An isoleucine near the start of a helix, with a proline just before it, is the landmark of this site on a response regulator from Chelativorans. Around it lie more nonpolar side chains, several arginines and a proline-bearing loop. The binder is an 81-residue minibinder.

Target sequence: MNQVLVVADSPILRIVVARTLERIYLKPIPVRPDVAVTTLASRRPSTVIFDAATDDEFLDPLLAELSRLRRGSQEVLPRVLMIEEPDQEDLKPGFAGLVDARIAKPITPDTLQPVIERLIGR

Starting binder: MYEEMRSMLNPDERKLFEELYNYAEWVLRHKGMKDPEEPALKRALGYAESYAEIAQEGKARRTAQRLYGKLYAFLKREVGL

Modelled complex:
Amino acid sequence: MNQVLVVADSPILRIVVARTLERIYLKPIPVRPDVAVTTLASRRPSTVIFDAATDDEFLDPLLAELSRLRRGSQEVLPRVLMIEEPDQEDLKPGFAGLVDARIAKPITPDTLQPVIERLIGR
Amino acid sequence: MYEEMRSMLNPDERKLFEELYNYAEWVLRHKGMKDPEEPALKRALGYAESYAEIAQEGKARRTAQRLYGKLYAFLKREVGL
């Protein structure tokens, strides 16, 4: 599947990431953080892009679910891209291994696209 | 133009508008534009339209739609789009 879950509270981040994904023929599923885990379970995207500024109330369950999925079978695990603040602190040690790629804000389609392409093996 | 447009919005619309406009202005300044205000307002209009299309929650969608309408009318009046 070419579906990519995009988790951000910021409208402009959801717009920019969605436009970038569409440029490279991927299907964005942009969601607010509060429905991210439910959407992850129902749509089973191949990639998850999330905003690290997401409130821990929503971020922690999302990261826990991603950790569970990646420890599962040898099936395709979601690849994980973190959008971070400049000078972002590292994630808690239990989650550090989940992130396959990182990009610092501010993002544009031009800066984001090569990071996504590298992440998904294109 | 920015402050006048901003003054016409309720709190929810204003918060959204500021986020969209600030990003638009940043993009234009990064490309070297010296006076980005009018073009940033035009870009923010497009962003408001895009957000109305992707917003899942009815209140958020309605806010984006109202911002779009107000921003469109403002730009039509001020610069003729």

Every structure and outcome here is a computer prediction, and none is measured. Each design swaps binder residues in the template, the best sequence so far.

## Design 1: position 23

Tyr23, in the binder's second helix, rests against the target's Ile12 and Val16 and hydrogen-bonds to the backbone of its Ile107. Is valine in place of Tyr23 a predicted upgrade over the template?

Result: No, it is a large predicted downgrade, with no dependable binding position. Valine probably lacks the reach, and it has no hydroxyl.

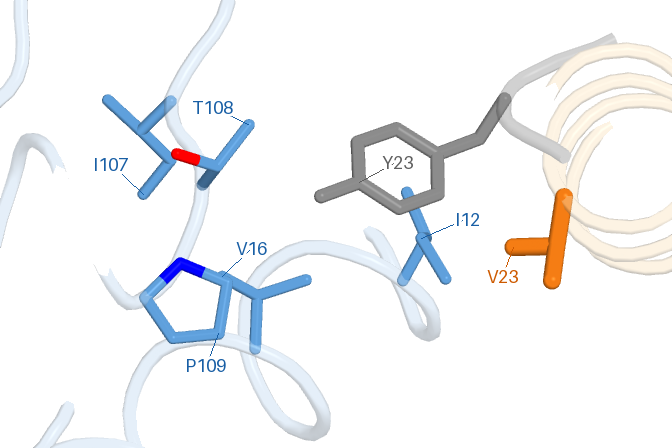
Valine in place of Tyr23, overlaid on the template's pose near target Ile12, Val16 and Ile107, with the old side chain gray, the new one orange and target residues blue. These views use one predicted model apiece and draw its polar contacts as dashes; the discussion ignores those that don't recur across predictions.

## Design 2: positions 23 and 56

This design puts leucine in place of Tyr23 and proline in place of Gln56, a loop residue that grazes the target's Pro30. Does it retain less predicted affinity than the template?

Result: Yes, far less is predicted, and its placement is uncertain. Leucine cannot make tyrosine's hydrogen bond and proline restricts the backbone, so either could be responsible.

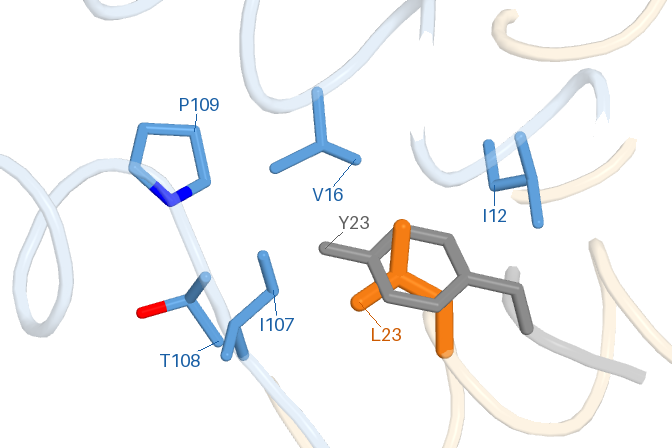
Leucine in place of Tyr23, near target Ile12, Val16 and Ile107.

## Design 3: position 50

Ser50, in the binder's third helix, touches the target's Ile15 and hydrogen-bonds to its Arg19. Does alanine in place of Ser50 raise predicted binding?

Result: It doesn't; predicted binding falls sharply, and no reliable arrangement emerges. Only a hydroxyl is removed, which suggests that the bond to Arg19 matters.

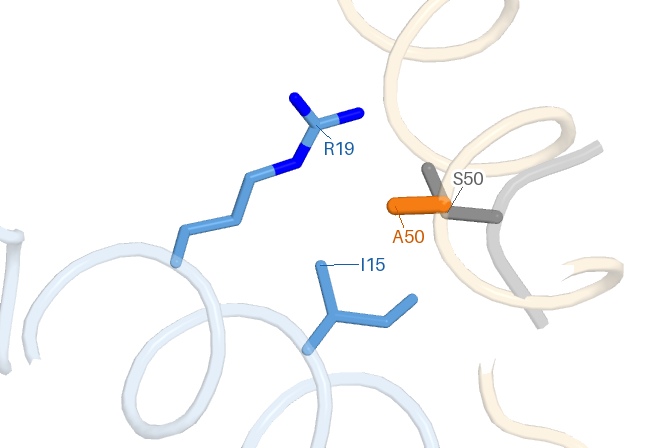
Alanine in place of Ser50, near target Ile15 and Arg19.

## Design 4: position 23

Were the binder to carry glutamine in place of Tyr23, the ring against target Ile12 and Val16, how would it fare?

Result: Likely far worse than the template, with no trustworthy fit in the model. Glutamine can hydrogen-bond, but it probably cannot replace the ring's broad nonpolar surface.

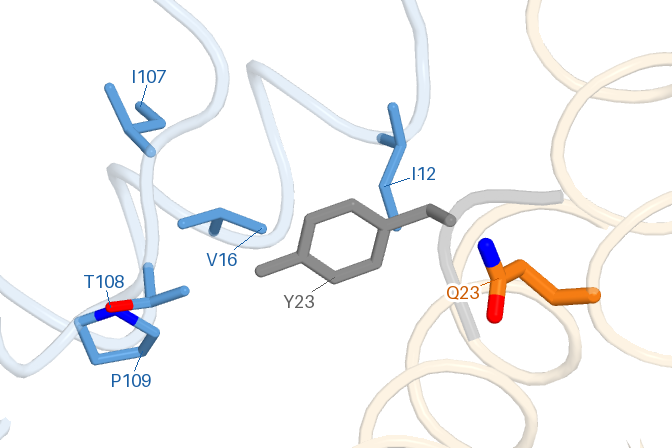
Glutamine in place of Tyr23, overlaid on the template's pose near target Ile12, Val16 and Ile107.

## Design 5: positions 23 and 50

Here lysine stands in place of Tyr23, and valine in place of Ser50, removing the binder's hydroxyls that meet target Ile107 and Arg19. Where does this design stand in predicted binding?

Result: Far behind the template, without a credible modelled complex. Lysine brings charge to nonpolar surroundings and valine cannot bond to Arg19, but their effects cannot be separated.

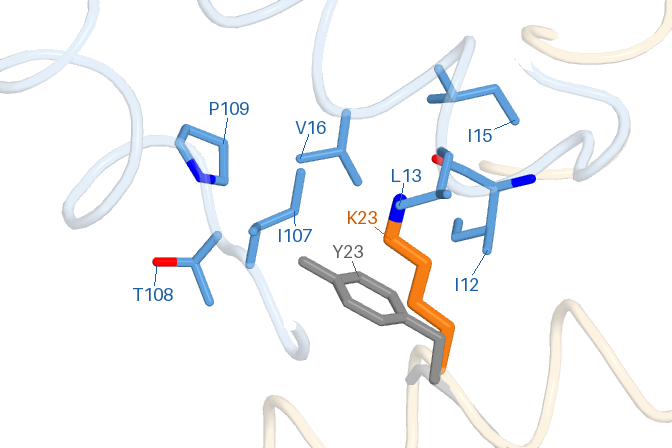
Lysine in place of Tyr23, overlaid on the template's pose near target Ile12, Val16 and Ile107.

## Design 6: position 54

The binder's Ile54, in the third helix, lies against target Arg14, Ile15 and Pro30. Does glutamate in place of Ile54 strengthen or weaken the complex?

Result: It greatly weakens the predicted complex and leaves its geometry unsettled. Despite the nearby arginine, this spot seems to need nonpolar contact.

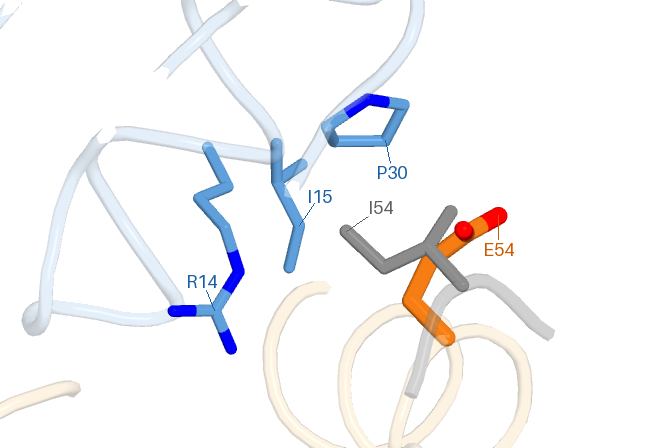
Glutamate in place of Ile54, near target Arg14, Ile15 and Pro30.

## Design 7: position 20

The binder's Leu20, in the second helix, sits against target Ile12. Is methionine in place of Leu20 an upgrade?

Result: Yes, it is a large predicted upgrade and becomes the template. Met20 only brushes target Ile15. Elsewhere, the binder's Tyr23 gains target Leu13 and Pro106, and its Trp26 gains Pro86, while its Glu19 loses Ser10 and Ile12. Flexible methionine may let the helix settle differently, since its own contact explains little.

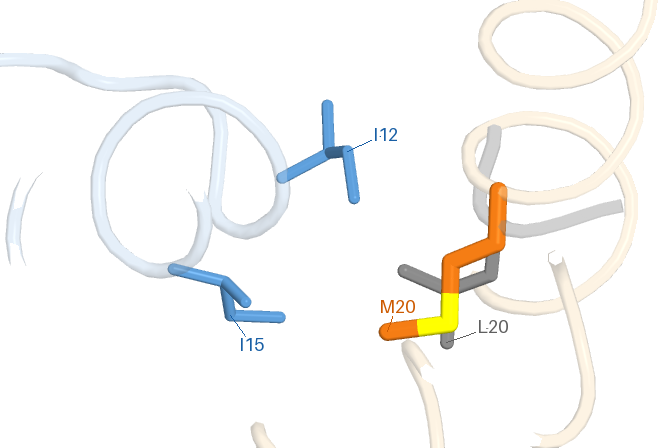
Methionine in place of Leu20, near target Ile12 and Ile15.

## Design 8: position 26

Trp26, in the binder's second helix, now covers target Pro86, Lys105 and Pro106. With glutamate in place of Trp26, does the design retain less affinity?

Result: Yes, much less is predicted. Glu26 makes no lasting contact, the binder's Tyr23 and Val27 both lose target Pro106, and Tyr23 also loses Leu13. Aromatic rings stack well on prolines, which probably outweighs any attraction to Lys105.

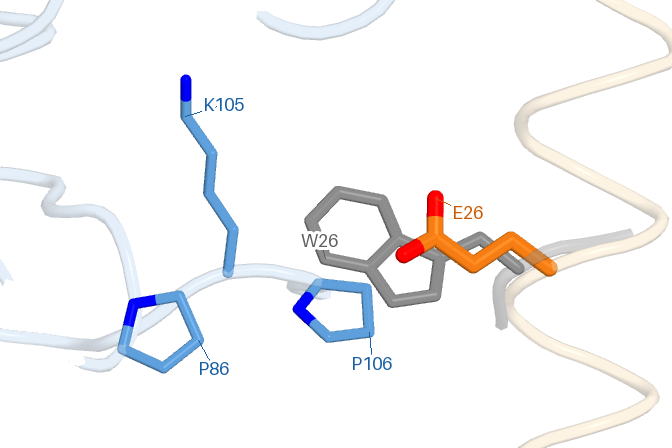
Glutamate in place of Trp26, near target Pro86, Lys105 and Pro106.

## Design 9: position 27

The neighbouring binder residue, Val27, leans on target Pro106 and Thr108. Does alanine in place of Val27 raise binding?

Result: It doesn't; it lowers predicted binding steeply, and the docking becomes unreliable. The shorter side chain may leave a gap against this loop.

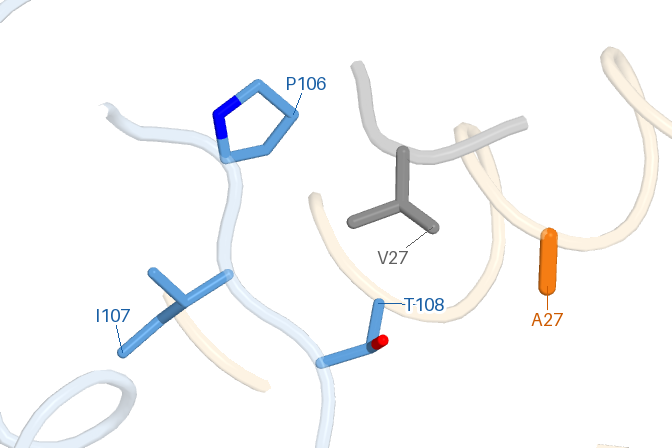
Alanine in place of Val27, overlaid on the template's pose near target Pro106, Ile107 and Thr108.

## Design 10: position 16

Leu16, early in the binder's second helix, only skims target Pro11. How would isoleucine in place of Leu16 fare?

Result: Likely far worse than the template, by prediction. Ile16 has no consistent contact, and the distant Tyr23 and Val27 lose target Pro106, with Tyr23 also leaving Leu13. So light an original contact hardly explains this; branching next to the backbone may disturb the helix.

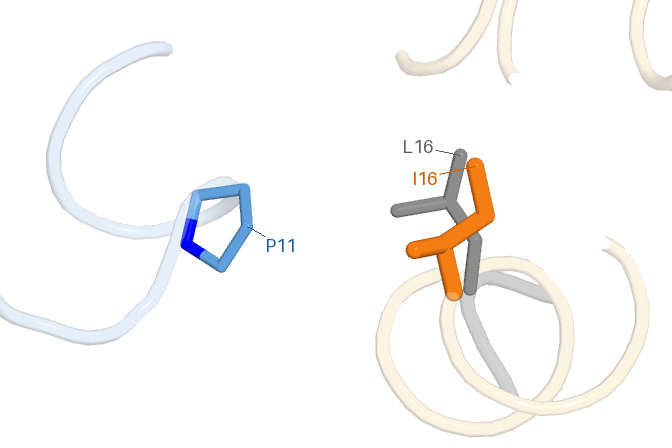
Isoleucine in place of Leu16, near target Pro11.

## Design 11: position 51

Tyr51, in the binder's third helix, contacts target Pro11 and Ile15 and hydrogen-bonds to Arg14. Where does aspartate in place of Tyr51 leave the design?

Result: Behind the template in predicted binding. Asp51 keeps only Pro11, perhaps being too short to pair with Arg14. The binder's Glu19 regains target Ser10 and Ile12 and its Tyr23 regains Val16, but the Leu13, Pro106 and Pro86 contacts that came with Met20 disappear.

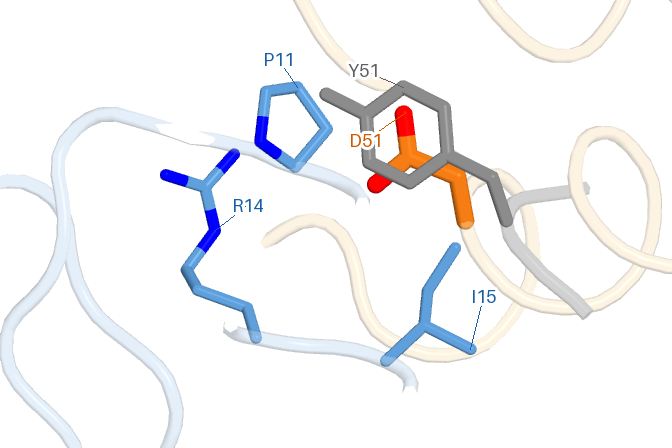
Aspartate in place of Tyr51, near target Pro11, Arg14 and Ile15.

## Design 12: positions 19 and 54

The binder's Glu19, in the second helix, now grazes target Pro11, and its Ile54 touches Ile15. Do glycine in place of Glu19 and lysine in place of Ile54 strengthen or weaken the complex?

Result: Together they weaken the predicted complex severely, leaving no convincing placement. Glycine may loosen the helix, or lysine may be repelled by the target's arginines.

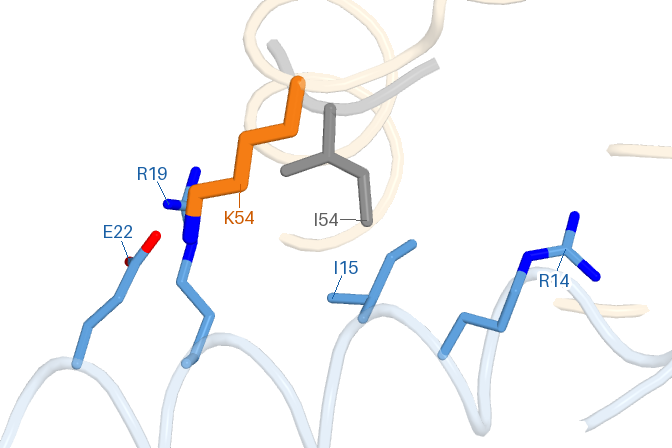
Lysine in place of Ile54, overlaid on the template's pose near target Arg14, Ile15 and Arg19.

## Design 13: positions 20 and 51

The binder's Met20 brushes target Ile15, while its Tyr51 meets Pro11, Arg14 and Ile15. Is phenylalanine in place of Met20, with glutamate in place of Tyr51, an upgrade?

Result: Yes, it is a predicted upgrade, and both swaps enter the template. Phe20 nestles against target Pro11, Ile12 and Ile15. Glu51 keeps Pro11 and forms a salt bridge with Arg14. The binder's Glu19 now hydrogen-bonds to target Ser10 and the Ile12 backbone, though Tyr23 loses Leu13 and Pro106, and Trp26 loses Pro86. Fuller packing and glutamate's reach may both help, but neither swap is tested alone.

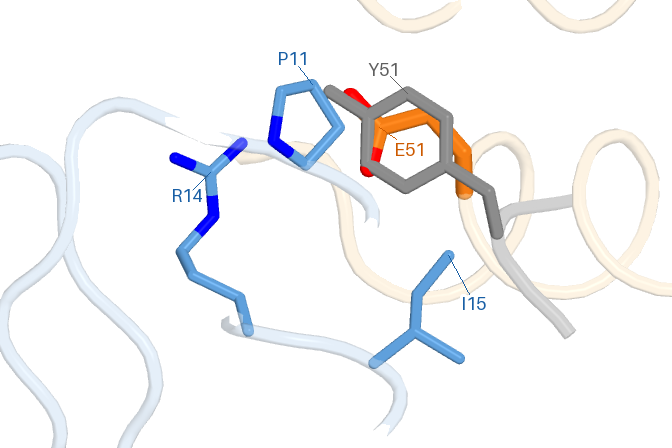
Glutamate in place of Tyr51, near target Pro11, Arg14 and Ile15.

## Design 14: position 57

Glu57, in a binder loop, makes glancing contact with target Arg32. With arginine in place of Glu57, does the design retain less affinity?

Result: No, predicted affinity is about the same, and the template stays. Arg57 forms a salt bridge with target Asp34 but sits near the like charge of Arg32, so the effects may cancel.

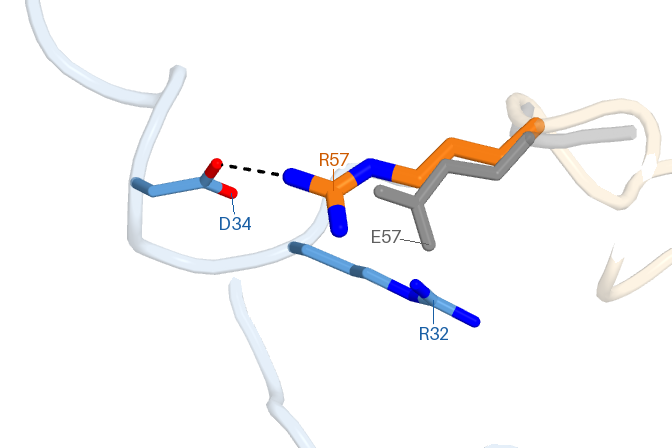
Arginine in place of Glu57, near target Arg32 and Asp34.

## Design 15: positions 19 and 56

The binder's Glu19 hydrogen-bonds to target Ser10 and the Ile12 backbone. Its Gln56 touches Val31 and bonds to the Arg32 backbone. Does glutamine in place of Glu19, with glutamate in place of Gln56, raise binding?

Result: It doesn't; predicted binding falls. Gln19 merely skirts target Ser10, Pro11 and Ile12. Glu56 forms a salt bridge with Arg32, and the binder's Glu53 forms one with target Arg19, which the binder's Tyr47 no longer touches. The new charge pairs apparently do not repay the lost contacts, though neither swap can be singled out.

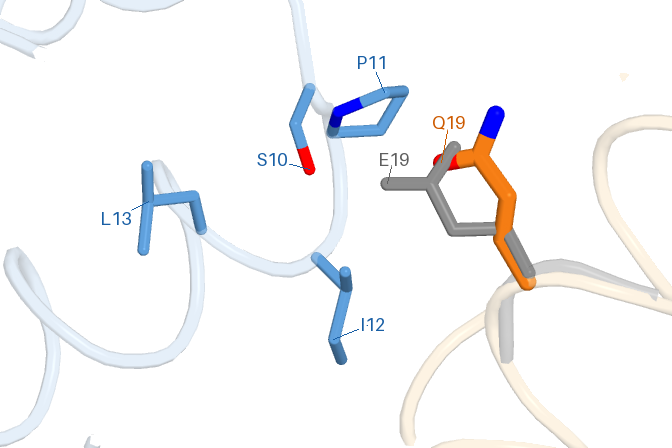
Glutamine in place of Glu19, near target Ser10, Pro11 and Ile12.

## Design 16: position 20

The binder's Phe20 lies against target Pro11, Ile12 and Ile15. How would aspartate in place of Phe20 fare?

Result: Likely far worse than the template, with no well-defined predicted complex. Burying a charge against this nonpolar patch is probably costly.

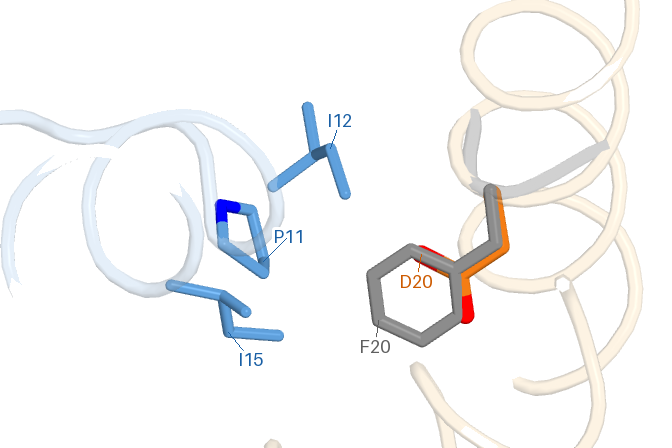
Aspartate in place of Phe20, overlaid on the template's pose near target Pro11, Ile12 and Ile15.

## What the predictions favor

Design 13 is the best overall, with a confidently modelled interface and far better predicted binding than the start. It carries phenylalanine in place of the original Leu20 and glutamate in place of Tyr51.

Final binder: MYEEMRSMLNPDERKLFEEFYNYAEWVLRHKGMKDPEEPALKRALGYAESEAEIAQEGKARRTAQRLYGKLYAFLKREVGL

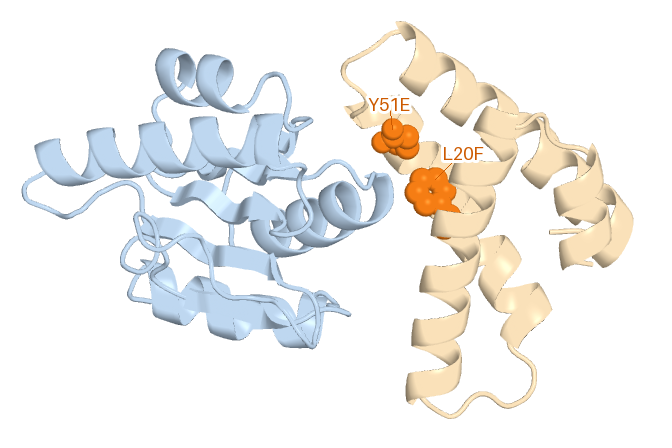
The final complex, with the target pale blue, the binder pale orange and the side chains that differ from the start as orange spheres.

The predictions favor nonpolar cover for the target's Pro11, Ile12 and Ile15. On the binder, that means phenylalanine or methionine at 20, with Leu16, Ile54 and the untested Tyr47 around it. Toward the target's Pro106 loop, they favor keeping the binder's Tyr23, Trp26 and Val27.

At the edges, the favored polar side chains have specific partners: Ser50 for target Arg19, Glu19 for Ser10 and the Ile12 backbone, Gln56 for the Arg32 backbone, and Glu51, in the company of Phe20, for Arg14. Position 57 accepts either charge.

The predictions argue against acidic residues at binder positions 20, 26 and 54, smaller side chains at 23 and 27, isoleucine at 16, aspartate at 51 and losing the hydroxyl at 50. An added salt bridge does not by itself ensure better predicted binding.